User: The site on KhpA, an RNA-binding protein from Acidobacteriota, mixes exposed hydrophobic side chains with acidic and basic ones across strands and helices. How can a nanobody cover the greasy parts while satisfying the charges between them?

Target: MKEAVELILKKLVREADAVDVREIERDRSTTVIEVRVAQTDVGKVIGRQGRTVKALRSLLHAAGQKHNRRYVLDIVEE

Starting nanobody: QVQLQESGGGLVQPGGSLRLSCAASGFNFEFFSMYWVRQAPEKGLEWVSTIYNFDGIVYYKESVKGRFTVSRDNAKNTLYLQMNSLKPEDAAQYYCATRRGFNTDVDSYYRGQGTQVTVSS

A model of the two together, with the target as the first chain:
């Protein structure tokens, strides 16, 4: 999952080399997809009216059903 | 700039309840995870709860699980902490917070001025 999210983000942001996506197991059924981007790129990850980040959530929801897990998107600003 | 203002603290007896509020502004509140942290006298900051964005998934410190409930109202940019069955050990200054940068230490989080919760018989 993180690889797909990382590829998408690298196409959207200005500082592609600053993109870091990690999978962190929060508990037995929940994985956090932590997204780190350059501070100036956070708006691109969210997108107009949140449309980009909502699309990422939809992707993670679909993947969660396939993998019998809950994926949670967590954006880190810096 | 990020602004957080906590309110709703006060004095209650053991077993009582309080509801804390956190008014947030200066960022896209809806899209970011939020935190409750607290500090008792002569102690460091202690993580209490995390509420993730969108899905409303919440994790609690074990000692408050089942007694505390976190919620958020994205239309009002407001985070809430409902505290039930309060114990003397819950007495603390309570803060809502956001992560700042890549540091996961709660001391590095941006937080408001806090609101005092006092529990006494």

Advisor: Each trial explores that by comparing a variant with the reference, the best design so far. All structures and effects here are computed predictions, with no binding measurements behind them. Numbering is sequential along each chain, not an antibody scheme, and every substitution is in the binder.

User: What does Y109L in CDR3 do?

Advisor: It is computed to be neutral, so the starting design remains the reference. Neither tyrosine nor leucine steadily touches the target, and binder F102 loses contact with target V76 at no apparent cost.

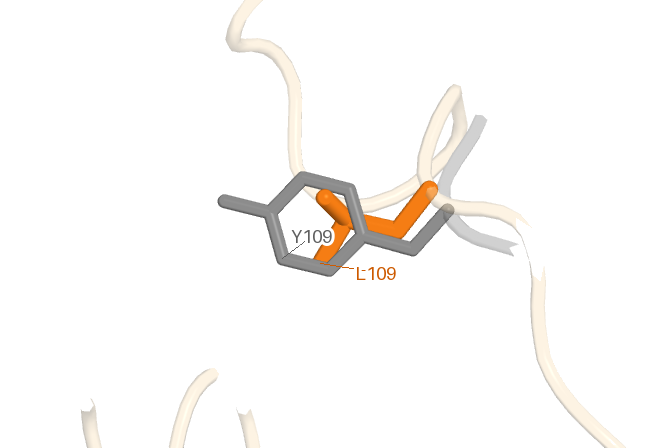
Y109L is shown with the old side chain gray and the new one orange; target residues, blue in close-ups, are too distant to appear. Each close-up shows one of several predicted models, with close polar atoms joined by dashes; only those that persist from model to model count as bonds in the text.

User: And F31Y/D55E, in CDR1 and CDR2?

Advisor: The pair is computed to be neutral and is not kept. Either ring at 31 rests on target I46, G50 and V53. The longer E55 keeps the negative charge but loses D55's salt bridge to target R57.

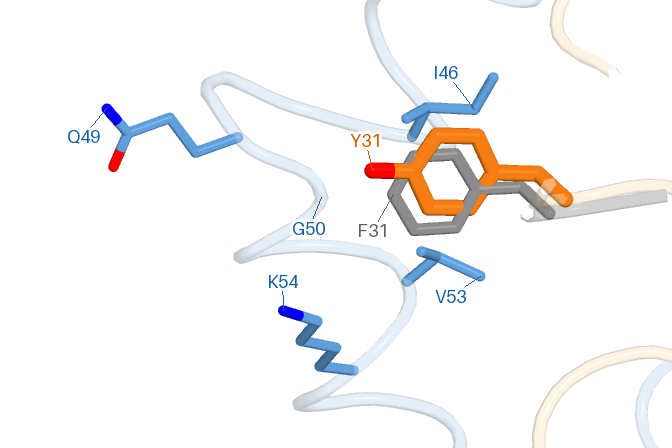
F31Y is shown with target I46, G50 and V53.

User: What about F31Y alone?

Advisor: This too is computed to be neutral, leaving the reference unchanged. The ring covers the same patch, and its added hydroxyl finds no hydrogen-bond partner on the target.

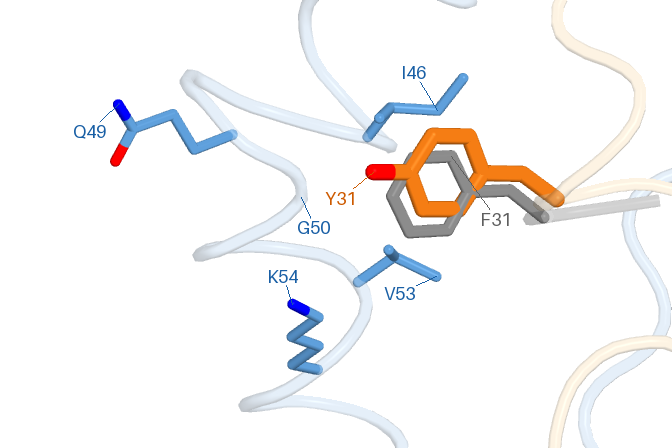
F31Y appears beside target I46, Q49, G50, V53 and K54.

User: How does Y52S/F54W in CDR2 fare?

Advisor: It is computed to be strongly unfavorable and is dropped. In the reference, Y52 hydrogen-bonds to target R26 and lies across V32, V72 and D74, while binder F54 meets target V53, K54 and R57. The variant cannot be placed reliably. Serine may leave a gap, or tryptophan may crowd the target's helix.

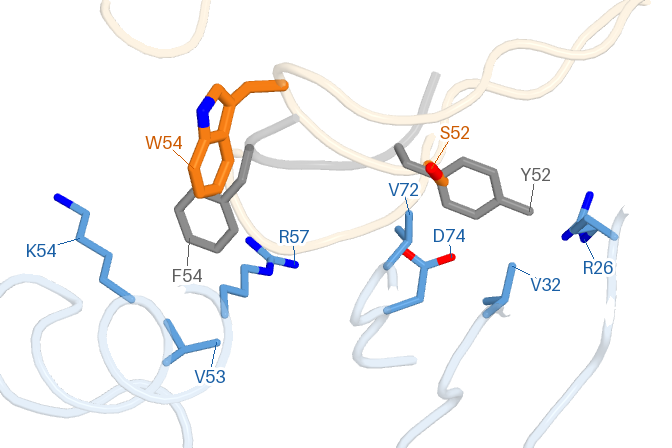
Y52S/F54W is shown with target R26, V32, V53, R57, V72 and D74.

User: What happens when F31Y/T104Y adds tyrosines to CDR1 and CDR3?

Advisor: The pair is computed to be neutral and is not kept. Y31 preserves the old ring contacts. T104 has no steady partner, whereas Y104 leans on target E34 and hydrogen-bonds to it, so an added contact need not improve a design.

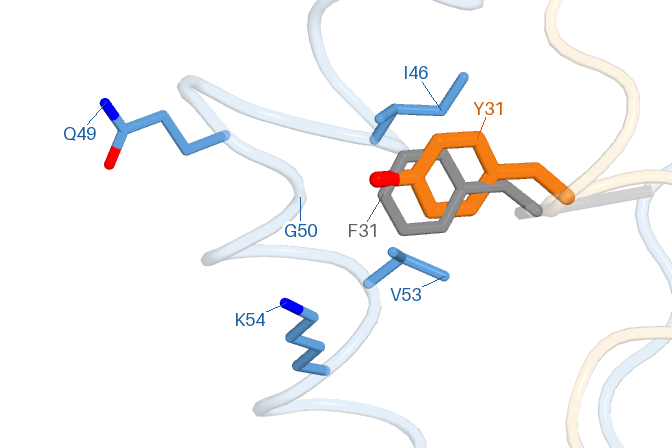
F31Y is shown with target I46, G50 and V53.

User: What about Y52K?

Advisor: Lysine is computed to be strongly unfavorable, so Y52 stays. No dependable binding arrangement emerges. A flexible cation probably cannot replace a flat ring over target V32 and V72, and it may repel target R26.

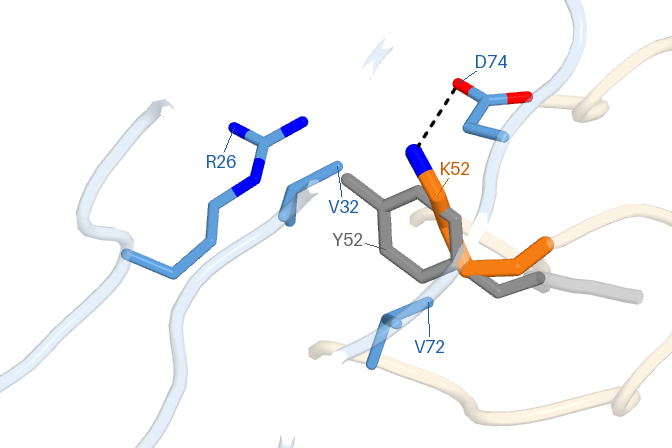
Y52K is shown with target R26, V32, V72 and D74.

User: What does D55L do?

Advisor: It is computed to be unfavorable and is dropped. Leucine loses the salt bridge to target R57, and binder F54 leaves target V53, although binder N53 gains a hydrogen bond to R57. Since E55 loses the bridge without penalty, charge or polarity here may matter more than the bridge itself.

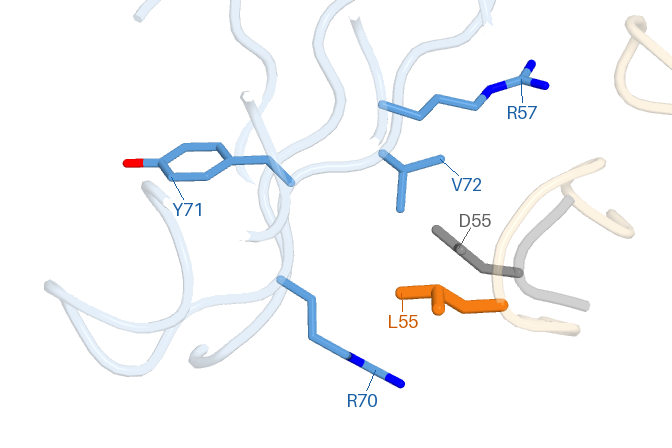
D55L appears with target R57, R70, Y71 and V72.

User: And N28R/G101R, in CDR1 and CDR3?

Advisor: Together they are computed to be neutral, and the reference stands. R28 touches target I46 as asparagine does. R101 loses glycine's backbone hydrogen bond to target E77 and only grazes the surface, but binder R100 gains a salt bridge to E77, perhaps compensating.

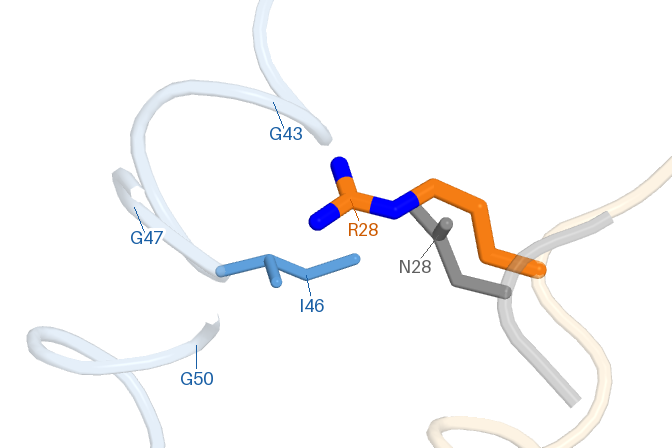
N28R is shown with target G43, I46, G47 and G50.

User: What about F32L in CDR1?

Advisor: Leucine is computed to be neutral and is not adopted. It keeps phenylalanine's contacts with target I75 and E77, suggesting that a ring is optional here.

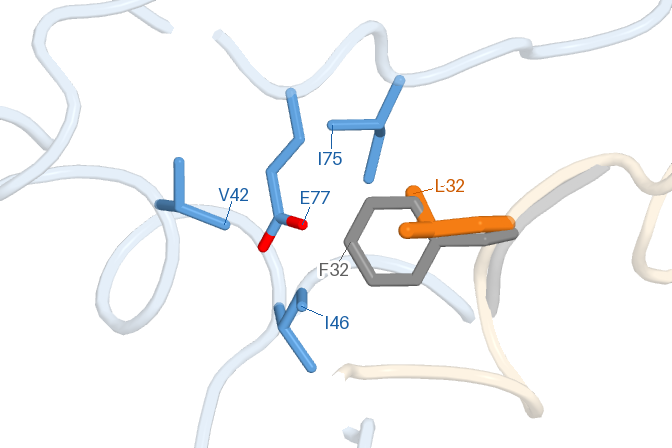
F32L appears with target V42, I46, I75 and E77.

User: How does S33G/R99P, in CDR1 and CDR3, fare?

Advisor: It is computed to be strongly unfavorable and is discarded. In the reference, S33 hydrogen-bonds to target D74, and binder R99 forms a salt bridge with target E34. Both interacting groups disappear, and the variant's placement is uncertain. Either loss, or altered backbone flexibility, could be responsible.

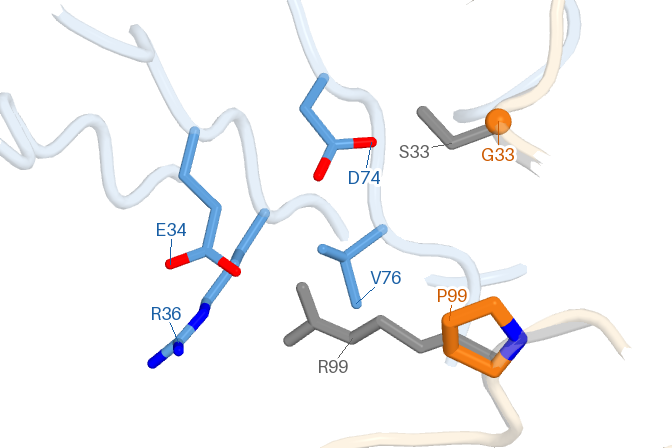
S33G/R99P is laid onto the reference pose, with target E34, R36, D74 and V76.

User: And S33N/F102M, in the same loops?

Advisor: This pair is also computed to be strongly unfavorable and is dropped. With no trustworthy complex, the cause is open: asparagine may fit poorly against target D74, or methionine may not replace F102's ring against target R36 and V76.

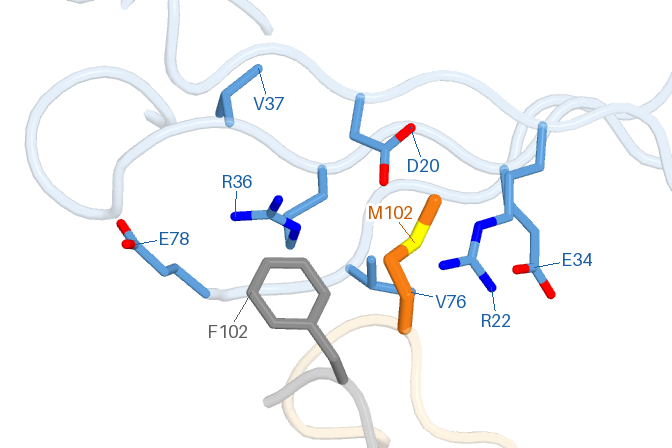
F102M is shown with target E34, R36, V76 and E78.

User: What about E30Y/R99Q, again in CDR1 and CDR3?

Advisor: The result is computed to be strongly unfavorable, so the reference holds. The variant has no settled position on the target. E30 only brushes target K54, which makes losing R99's pairing with target E34 the likelier cause, though neither substitution is isolated.

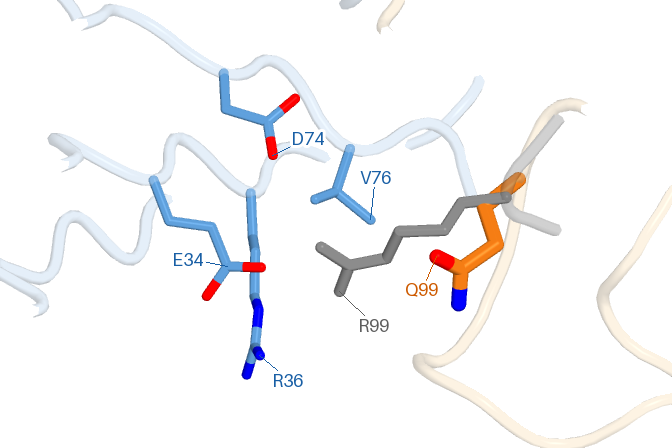
R99Q is laid onto the reference pose, with target E34, R36, D74 and V76.

User: What does F32W do?

Advisor: Tryptophan is computed to be unfavorable and is not kept. It retains target E77 but trades I75 for V42, while binder N28 loses target I46. Given that leucine is tolerated, the larger ring probably exceeds the space available.

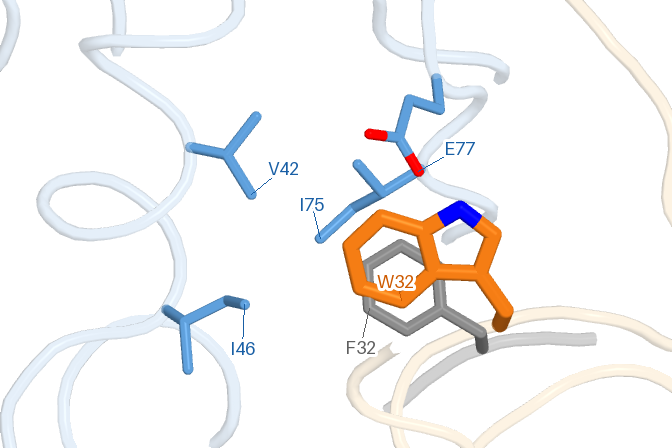
F32W appears with target V42, I46, I75 and E77.

User: And S33R/R100K, in CDR1 and CDR3?

Advisor: It is computed to be strongly unfavorable and is set aside. No reliable complex is predicted. R100 only skims target E77 and E78, so suspicion falls on replacing the small serine facing target D74 with bulky arginine, despite the complementary charge. However, none of these substitutions at 33 comes alone.

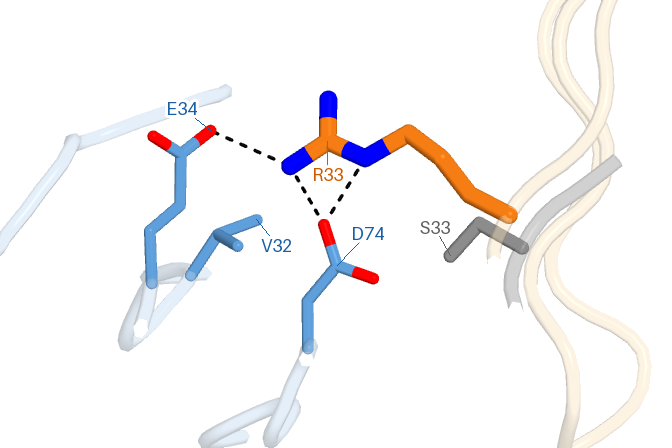
S33R is shown with target V32, E34 and D74.

User: How about F54W/Y59W in CDR2?

Advisor: The two are computed to be unfavorable and are dropped. In the reference, F54 lies against the target's helix, and Y59 touches target R26 and hydrogen-bonds to D27. Larger rings might disturb either spot, but the variant's geometry is too uncertain to tell.

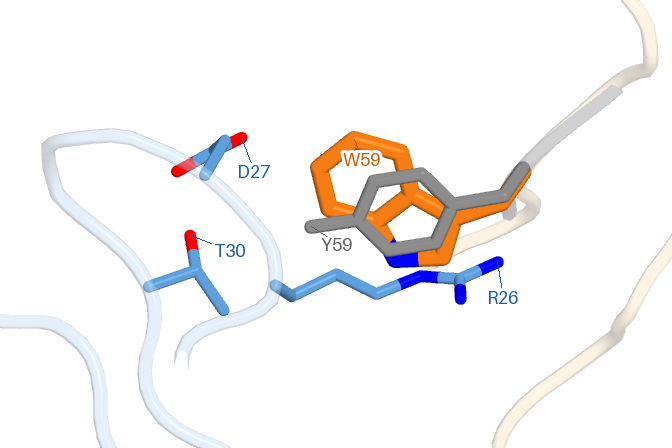
Y59W appears with target R26, D27 and T30.

User: What does I57Y in CDR2 do?

Advisor: It is computed to be favorable and becomes the reference. Isoleucine touches only target R70, whereas tyrosine also reaches R26, T30 and V72 and hydrogen-bonds to D27. A ring with a polar tip seems to suit this mixed surface. Binder D55 gains a backbone hydrogen bond with target R70, and binder R100 a salt bridge to target E77. Meanwhile, binder Y59 loses its hydrogen bond to target D27, and binder N28 leaves target I46.

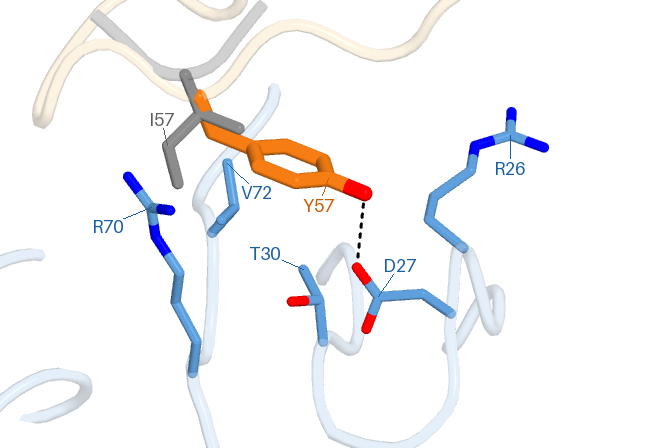
I57Y is shown with target R26, D27, T30, R70 and V72.

User: With Y57 in place, what about F54Q?

Advisor: Glutamine is computed to be neutral, so F54 stays. Both touch target R57, and glutamine adds contact with V72 and hydrogen bonds to the target backbone at Y71 and L73. These may offset the lost hydrophobic surface.

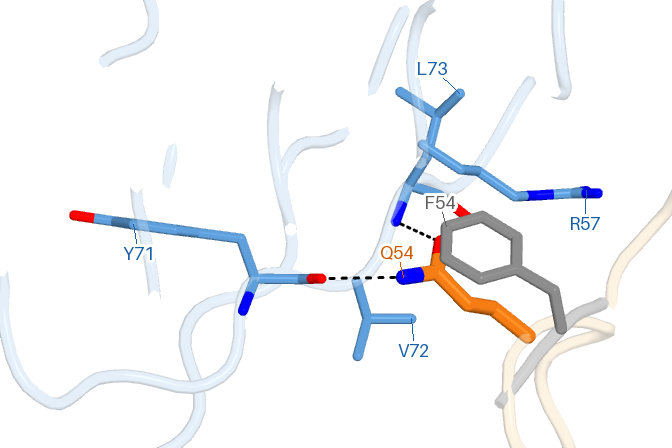
F54Q appears with target R57, Y71, V72 and L73.

User: And F31Y/N53A, in CDR1 and CDR2?

Advisor: The pair is computed to be strongly favorable and becomes the reference. Y31 still covers target I46, G50 and V53. Binder N53, which initially hydrogen-bonds to the backbone of target L73, only grazes it by this stage, and A53 has no steady contact. Binder F54 gains target I75, while binder R100 loses its salt bridge to target E77.

Removing an underused polar group may let the loop settle closer, but the contacts do not explain so large a gain. F31Y alone is neutral in the starting design, yet N53A is never tried alone, so the credit belongs to the pair.

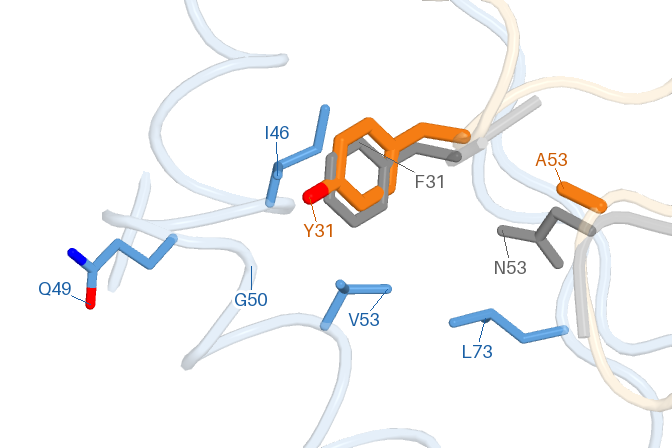
F31Y/N53A is shown with target I46, G50, V53 and L73.

User: Which design is best overall?

Advisor: The one carrying F31Y/N53A/I57Y, which is computed to be strongly favorable against the start and has a confidently predicted interface.

Its sequence: QVQLQESGGGLVQPGGSLRLSCAASGFNFEYFSMYWVRQAPEKGLEWVSTIYAFDGYVYYKESVKGRFTVSRDNAKNTLYLQMNSLKPEDAAQYYCATRRGFNTDVDSYYRGQGTQVTVSS

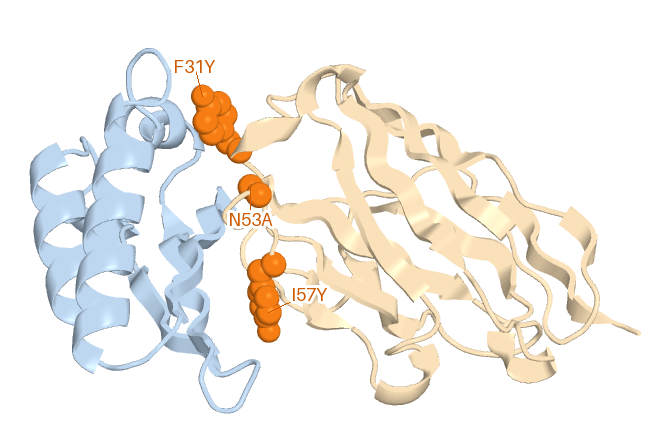
The whole final complex shows the target in pale blue, the binder in pale orange and the F31Y/N53A/I57Y side chains as orange spheres.

User: What does this target want from a binder?

Advisor: The predictions favor tyrosines at binder positions 52 and 57, covering the target's strands while hydrogen-bonding to its R26 and D27. They favor a ring at 31 against target I46 and V53, best as tyrosine paired with alanine at 53, and a medium-sized hydrophobic residue at 32 by target I75. Position 54 accepts phenylalanine or glutamine, and 55 suits an acidic residue near target R57.

Paired trials also support keeping binder S33 and R99 opposite target D74 and E34, and F102 against target R36 and V76. The substitutions to avoid, as predicted, are lysine at 52, leucine at 55 and tryptophan at 32, and less certainly tryptophan at 54 or 59.